The starting design is a helical minibinder of 63 residues directed at the ribosomal silencing factor RsfS from a Bacillota bacterium. Its second and third helices lie against the target. All structures and binding effects reported here come from computation, and none has been measured.

Target sequence: MSFLSNTLILLSETKTCEWGVLMQSLELAKRIIELADERKAQDPLMLDLRDLTIVTDYFVLLTGTSRPHVLGIADNIREELAETGINPEQREVDRDAHWLLLDYGGVVVHIFQAETRLFYSLERLWNDAKQVPLDDLLC

Starting binder sequence: SMSLAERIRELAEKIAKMPPGPAKENLRLMVDKIEAKRENLTDEQIEEQLDRIERKLEEVLSQ

Predicted complex (target, then binder):
């Protein structure tokens, strides 16, 4: 199966529109980090939960410098993913926006103000999870 | 031994007593996900997931 079968089946026509249908949790987590970077999120971290649990695949941890910044990061993630048909199953916002949570099923996103991230650090709570190198985002 | 439903309920009650913050909400979410998948998982799988959450809870509470 040569040139036409490979090209026509999977990649050119629907790549962006099918992210919600075809995107693996890892690719979704990477996309979320890219969207957060568009809003200058700080200290991104991806934790691999697949060896520890069967109810989710990755946590993505992000830091905002203020309440409006945390909300702005979250809004960019939600709005851009919604354009491709990807919506969170669950959303939690602390009333003071010290942190918030976006649950995309296989990927759970936590966005914190810096003080909140340091005090009850999720990376310490889940220190038995592998950290995914983010250098791959340059591909 | 305790039923899985009773075990989940007791763990959720312990988590509810945690101070407000990301650790409390993360553990609450994990328990909610375990419960949501209960019909699709074996009792052994559920117990393993709950054991892990309990260990993490104990680590937080011992500080």
């Amino acid at each position: 199966m040569s040139f036409l079968s490979n090209t026509l089946i999977l990649l050119s026509e629907t790549k962006t529109c099918e992210w919600g249908v075809l995107m693996q949790s890892l690719e979704l987590a990477k996309r979320i980090i890219e969207l957060a970077d568009e809003r200058k999120a700080q200290d991104p971290l991806m934790l691999d939960l697949r060896d520890l649990t069967i109810v989710t695949d990755y946590f993505v941890l992000l830091t905002g410098t203020s309440r409006p910044h945390v909300l702005g990061i979250a809004d960019n993630i939600r709005e851009e993913l919604a354009e491709t048909g990807i919506n969170p199953e669950q959303r939690e916002v602390d009333r003071d926006a010290h942190w918030l949570l976006l649950d995309y099923g296989g990927v759970v996103v936590h966005i914190f103000q810096a003080e909140t991230r340091l005090f009850y650090s999720l990376e310490r709570l889940w220190n038995d999870a592998k950290q995914v190198p983010l250098d791959d985002l340059l591909c | 031994s305790m039923s899985l439903a009773e075990r989940i309920r007791e763990l959720a009650e312990k988590i509810a007593k945690m101070p407000p913050g990301p650790a409390k909400e993360n553990l609450r979410l994990m328990v909610d996900k375990i419960e949501a998948k209960r019909e699709n998982l074996t009792d052994e799988q559920i117990e393993e997931q709950l054991d892990r959450i309990e260990r993490k809870l104990e680590e937080v509470l011992s500080q």

Binder helix 2 crosses the target's strands, with P22 against target W99 and F112, N26 hydrogen-bonded to target H110 and W126, M30 beside the target's T53–T56 loop, and K33 paired with target D103. Helix 3 meets that loop through Q49 and reaches target L125, W126 and D128 through K56. Each variant is built on and compared with the template, meaning the best design so far. Positions always refer to the binder.

Relative to the template, N to T at position 26 with M to F at position 30 is predicted to make an equivalent binder. Threonine gives up the hydrogen bonds to target H110 and W126 but still touches F59 and W126. Phenylalanine covers the same hydrophobic patch as methionine, which suggests room for a ring there. The template is unchanged.

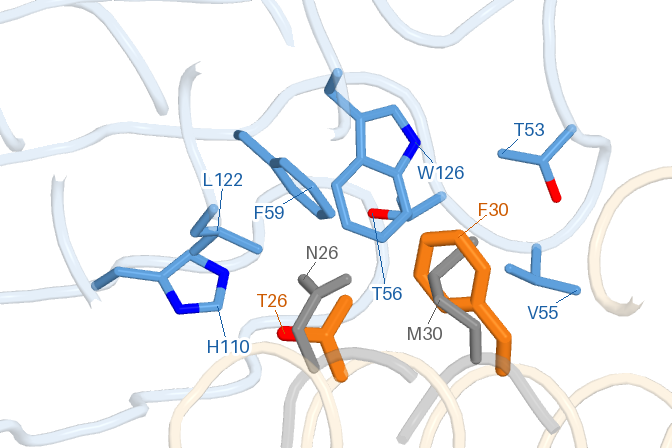
N to T at position 26 and M to F at position 30 are shown near target F59, H110 and W126, with old side chains gray, new ones orange and target residues blue. Here and below, any dashes link polar atoms that lie close in one sampled model; the discussion ignores those that don't recur across predictions.

With M to L at position 30 and K to I at position 56, predicted binding is greatly diminished. Leucine keeps only target V55 and W126 from methionine's patch. Isoleucine still meets target L125 and W126, but has no amine to pair with D128 or bond to the L125 backbone. Either loss could be responsible.

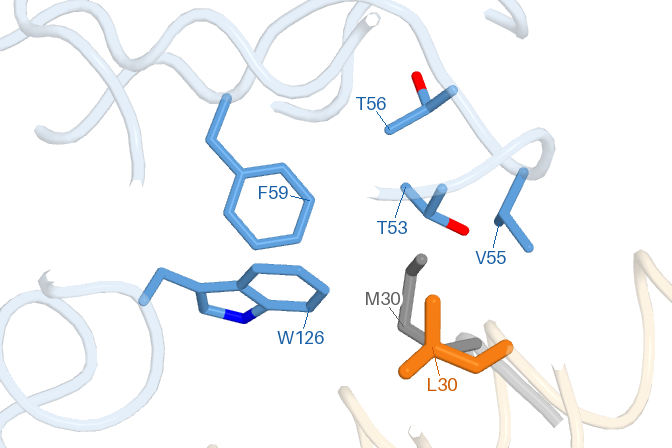
M to L at position 30 is shown with target T53, V55, T56, F59 and W126.

The variant carrying K to E at position 37 and R to Y at position 52 looks like a large step backward in the predictions. Glutamate leaves target V55, and tyrosine trades the salt bridge to target D128 for a hydrogen bond to W126. Replacing two positive charges with one negative charge may suit this acidic target poorly.

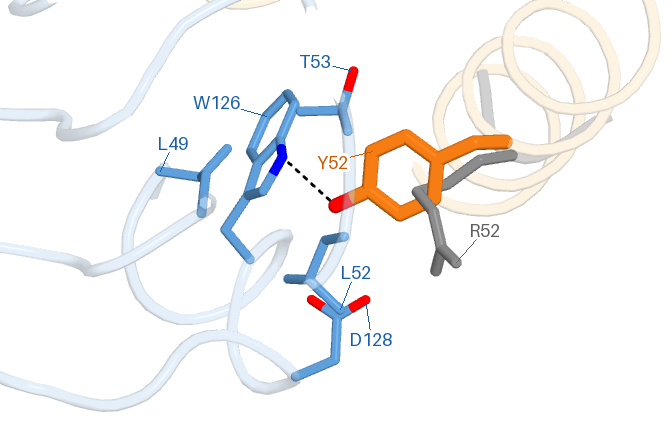
R to Y at position 52 is shown with target L52, T53, W126 and D128.

Substituting P to L at position 22 and L to V at position 41 gives a poorer predicted binder than the template. Leucine stays against target W99 and F112, and valine against I54, but binder N26 loses target H110. Proline's rigid ring may help seat the start of helix 2, although its role is not isolated.

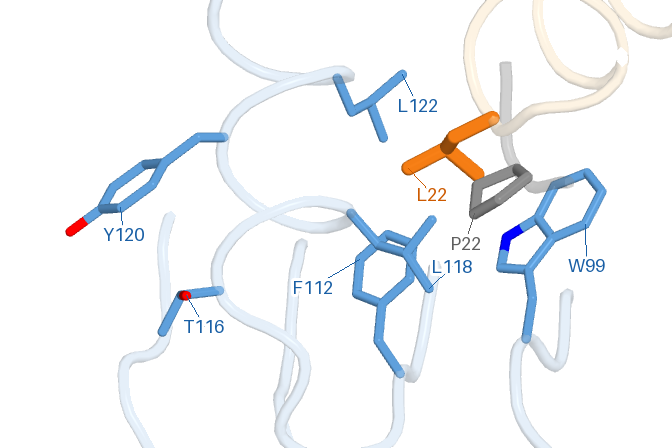
P to L at position 22 is shown with target W99, F112, T116, L118 and L122.

For I to W at position 34 with V to M at position 60, modelled binding is diminished. Tryptophan reaches only target V55, as isoleucine did, while methionine makes fuller contact with target L125. Binder Q49 loses its bond to the target I54 backbone, so the added bulk may disturb the fit along the loop.

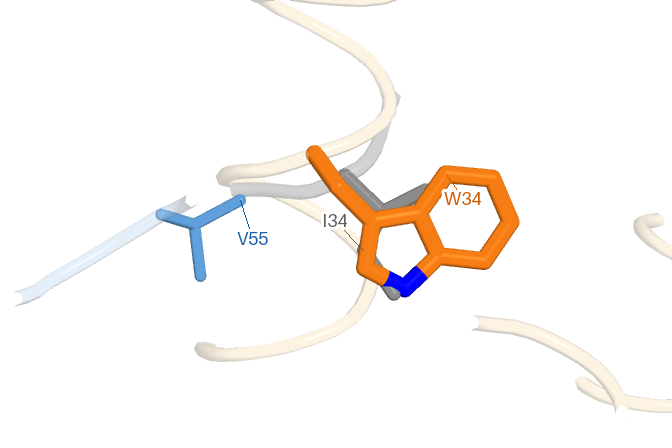
I to W at position 34 is shown beside target V55.

Computationally, G to F at position 21 with A to L at position 23 looks like a major setback. The original small residues only graze the target, glycine at W99 and alanine at Y120, L122 and L125. The variant cannot be placed reliably, so contacts offer no explanation. Losing a flexible glycine just before helix 2 is one possible cause.

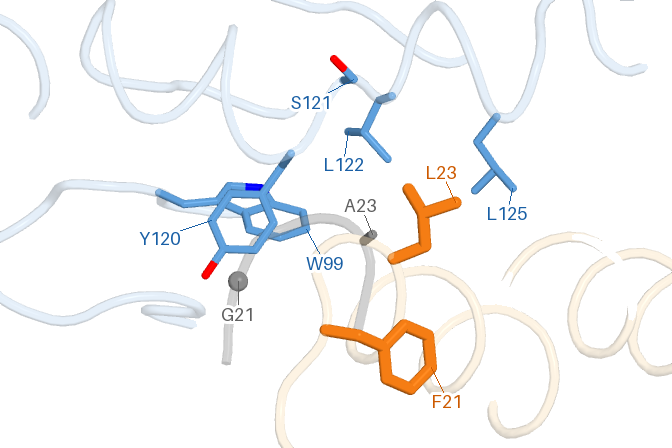
G to F at position 21 and A to L at position 23 are shown with target W99, Y120, L122 and L125.

Against the template, M to Y at position 30 with R to V at position 52 is predicted to make a far poorer binder. Tyrosine hydrogen-bonds to target T53 but loses T56 and F59, and valine exchanges target L52 and D128 for W126. Since phenylalanine was tolerated at position 30, the hydroxyl may be unwelcome in this hydrophobic patch, though valine could equally be the cause.

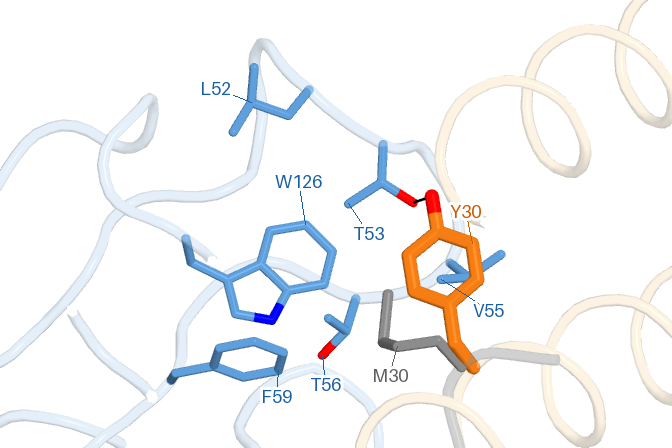
M to Y at position 30 is shown with target T53, V55, T56, F59 and W126.

With L to D at position 27 and Q to R at position 49, expected binding falls sharply, and no dependable binding mode emerges. In the template, leucine touches target L125 and glutamine hydrogen-bonds to target T53 and the I54 backbone. Both substitutions plausibly put charge where neutral side chains fit better.

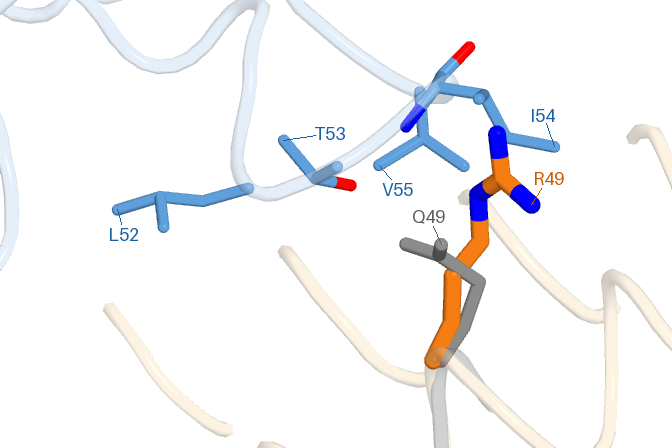
Q to R at position 49 is shown with target L52, T53, I54 and V55, with the variant laid onto the template's pose.

The variant with K to F at position 33 and L to W at position 41 looks far worse in the modelling, and its placement is uncertain. Phenylalanine cannot reproduce lysine's salt bridge to target D103 or its bond to the G105 backbone. Tryptophan may also be too large for leucine's place beside target I54.

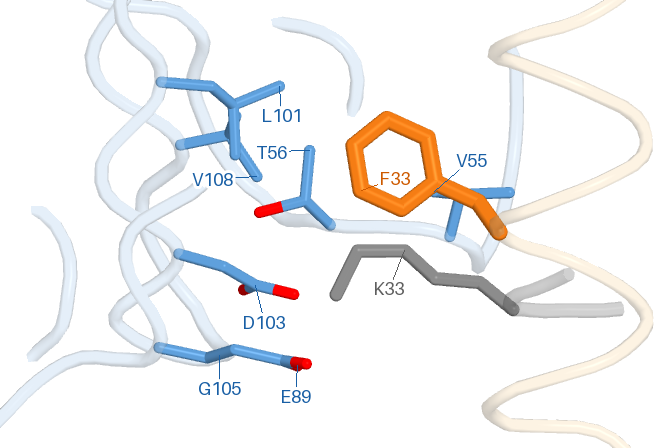
K to F at position 33 is shown with target V55, T56, E89, D103 and G105.

Relative to the template, L to M at position 27 with K to V at position 56 yields a much poorer predicted binder. Methionine does not hold leucine's contact with target L125. Valine touches L125 but loses its backbone bond, along with W126 and D128. Both variants lacking K56 fare badly, which suggests that it matters, although neither changes it alone.

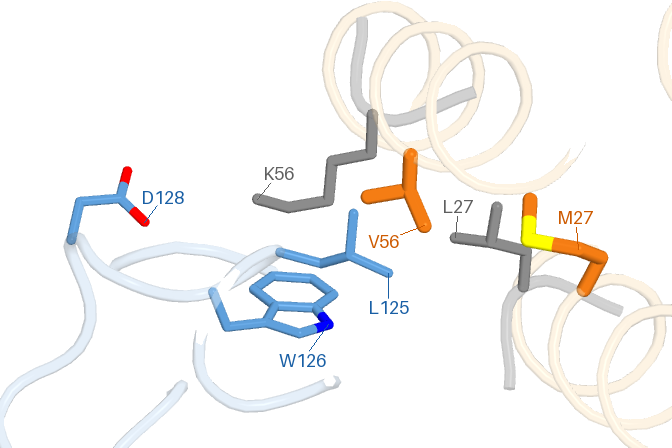
L to M at position 27 and K to V at position 56 are shown with target L125, W126 and D128.

For P to G at position 22 with L to I at position 27, computed binding is strongly diminished. Glycine has no side chain to lay against target W99 and F112, and isoleucine drifts from target L125. Binder N26 again loses target H110, consistent with proline helping to position the helix.

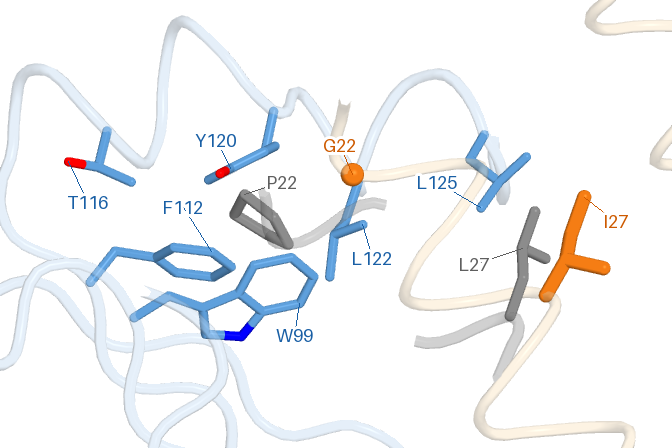
P to G at position 22 and L to I at position 27 are shown with target W99, F112, L122 and L125.

In the predictions, N to T at position 26 with R to L at position 52 looks like an improvement. Threonine sits against target F59 and W126 without asparagine's hydrogen bonds. Leucine gives up the salt bridge to target D128 and rests on T53, while binder E59 and V60 settle against target L125. Less polar side chains may suit this hydrophobic surface, but neither substitution can be credited alone. This variant becomes the template.

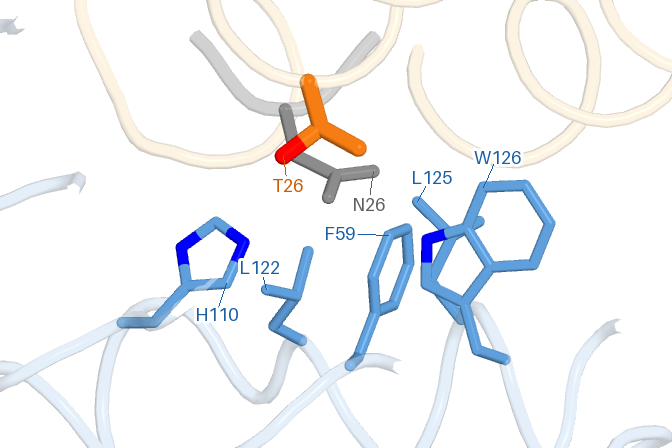
N to T at position 26 is shown with target F59, H110, L122, L125 and W126.

Compared with this template, R to L at position 28 with L to Y at position 52 is predicted to make an equivalent binder, and is not adopted. Position 28 hardly engages the target with either residue. Tyrosine keeps target T53 and adds L52 and a hydrogen bond to W126. Its tolerance here suggests that the earlier loss with tyrosine came from glutamate at position 37 or the different template.

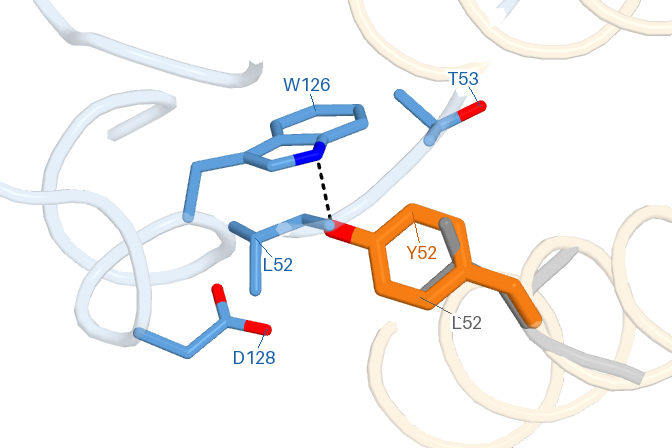
L to Y at position 52 is shown with target L52, T53, W126 and D128.

With L to M at position 29 and K to R at position 37, predicted binding is preserved, and the template stands. Methionine keeps leucine's hydrophobic contacts with target L101 and V108 but leaves D103. Arginine moves from target V55 to bond with the I54 backbone. Both changes conserve side-chain character, which probably explains the tolerance.

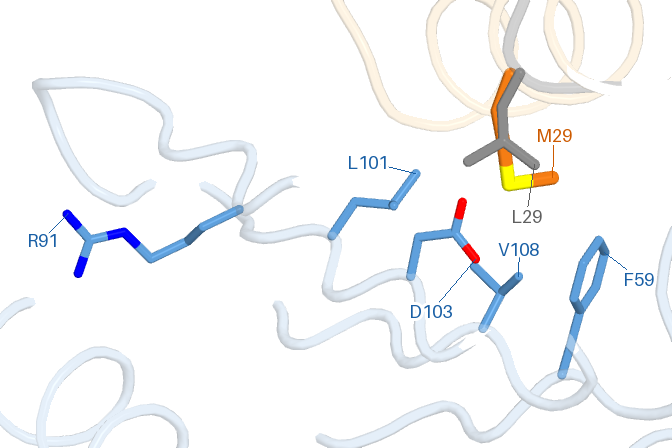
L to M at position 29 is shown with target L101, D103 and V108.

The variant combining L to I at position 29 and K to V at position 33 looks like a step backward computationally. Isoleucine exchanges target V108 for R91. Valine retains target V55 but loses the salt bridges to E89 and D103 and the bond to the G105 backbone. An unanswered acidic patch is the likelier cause.

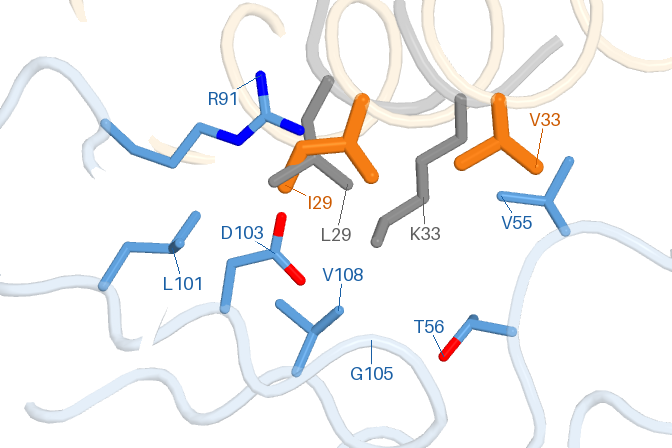
L to I at position 29 and K to V at position 33 are shown with target V55, R91, D103, G105 and V108.

Relative to the template, A to H at position 23 with K to R at position 33 makes a better predicted binder. Where alanine only brushed the surface, histidine lies against target Y120, L122 and L125 and bonds to the Y120 backbone. Arginine keeps lysine's salt bridges and G105 bond, and its broader guanidinium group also bonds to the target V55 backbone. Binder T26 gains a hydrogen bond to target H110. Either substitution may contribute, and both enter the template.

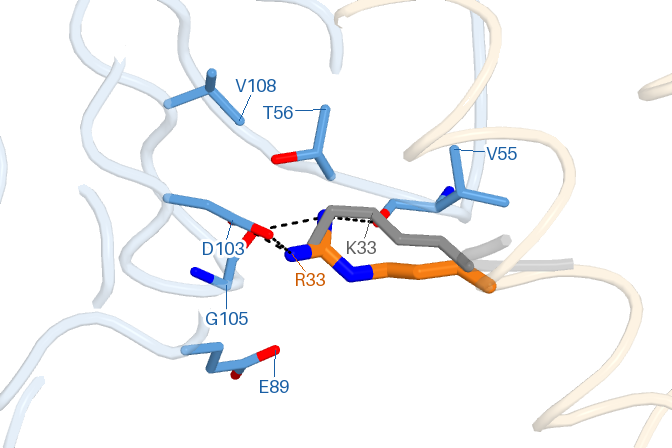
K to R at position 33 is shown with target V55, T56, E89, D103 and G105.

For Q to R at position 49 with E to D at position 59, modelled binding is diminished. Arginine still touches target T53 and I54 but forms neither of glutamine's hydrogen bonds, and the shorter aspartate scarcely reaches target L125. Both variants with R49 fare poorly, suggesting that this loop prefers a neutral amide.

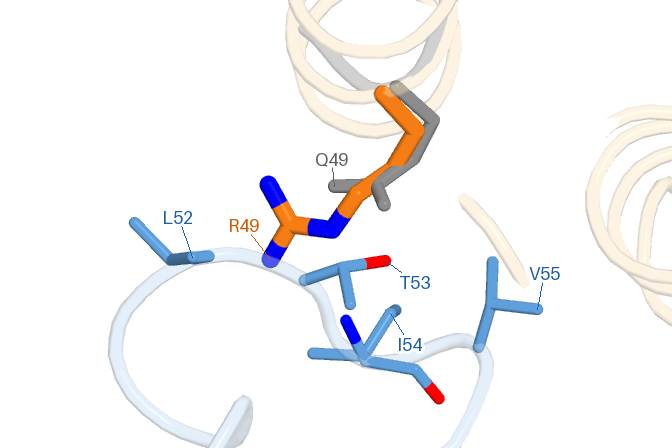
Q to R at position 49 is shown with target L52, T53, I54 and V55.

As computed, Q to N at position 49 with V to A at position 60 looks like an even trade, leaving the template in place. Asparagine retains the hydrogen bonds to target T53 and the I54 backbone, and alanine still meets target L125. The amide appears to matter more than its reach.

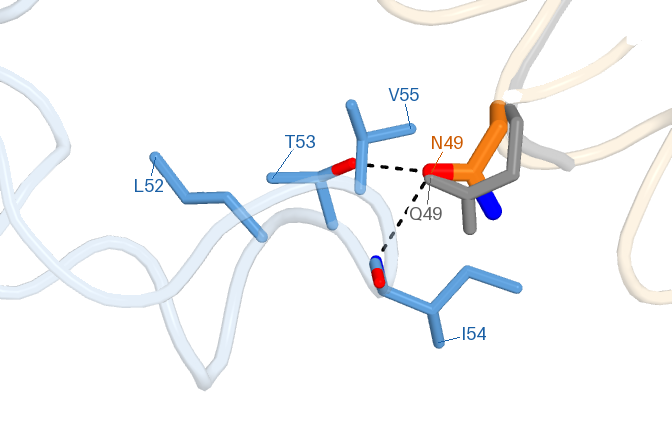
Q to N at position 49 is shown with target L52, T53, I54 and V55.

Against the template, M to L at position 30 with Q to N at position 49 gives an equivalent predicted binder, and is not carried forward. Leucine loses target T53 but keeps V55 and W126, while asparagine again preserves the loop hydrogen bonds. This points to position 56 as the source of the earlier loss with L30, although the templates differ.

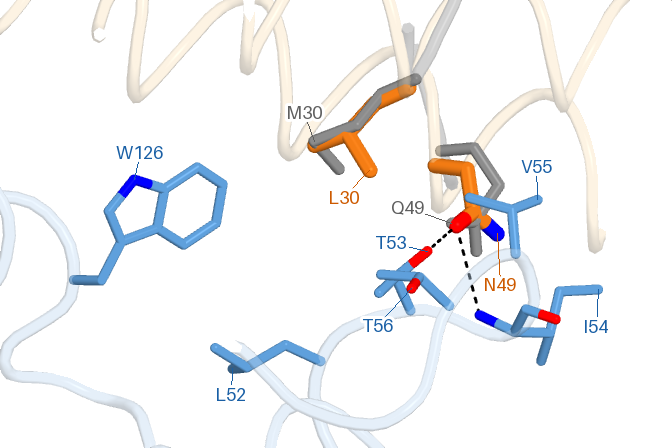
M to L at position 30 and Q to N at position 49 are shown with target T53, I54, V55 and W126.

The best design overall carries A to H at position 23, N to T at position 26, K to R at position 33 and R to L at position 52. It is predicted to bind far better than the starting design, with a confidently modelled interface.

Final binder sequence: SMSLAERIRELAEKIAKMPPGPHKETLRLMVDRIEAKRENLTDEQIEEQLDLIERKLEEVLSQ

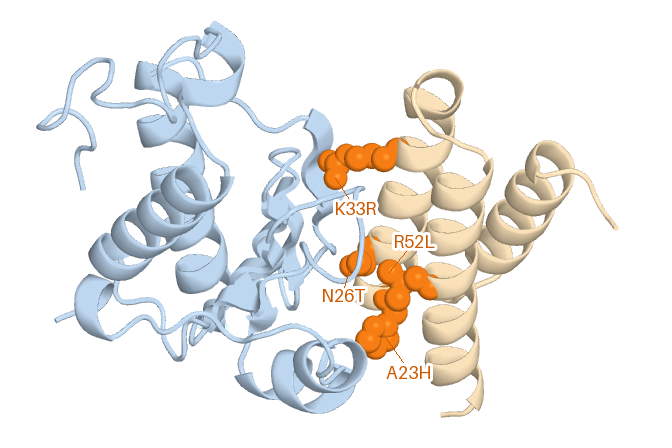
The final complex is shown with the target pale blue, the binder pale orange and the side chains that differ from the start as orange spheres.

Because every variant changes two positions, individual preferences remain inferences. The predictions favor a hydrophobic center flanked by polar anchors. The center takes threonine at position 26 against target F59 and W126, leucine or methionine at position 29 near target V108, and methionine, leucine or phenylalanine at position 30 against target V55 and W126. Proline at position 22 suits target W99 and F112, and leucine or tyrosine at position 52 suits target T53. The favored anchors are histidine at position 23 for the target Y120 backbone, arginine or lysine at position 33 for target E89 and D103, an amide at position 49 for target T53 and I54, and lysine at position 56 for target L125 and D128.

The predictions disfavor variants with hydrophobic residues at positions 33 or 56, arginine at position 49, or replacements for binder P22 or L27. Added acidic residues at positions 27 or 37, tyrosine at position 30, and bulky aromatics at positions 21, 34 or 41 also appear only in poorer predicted binders.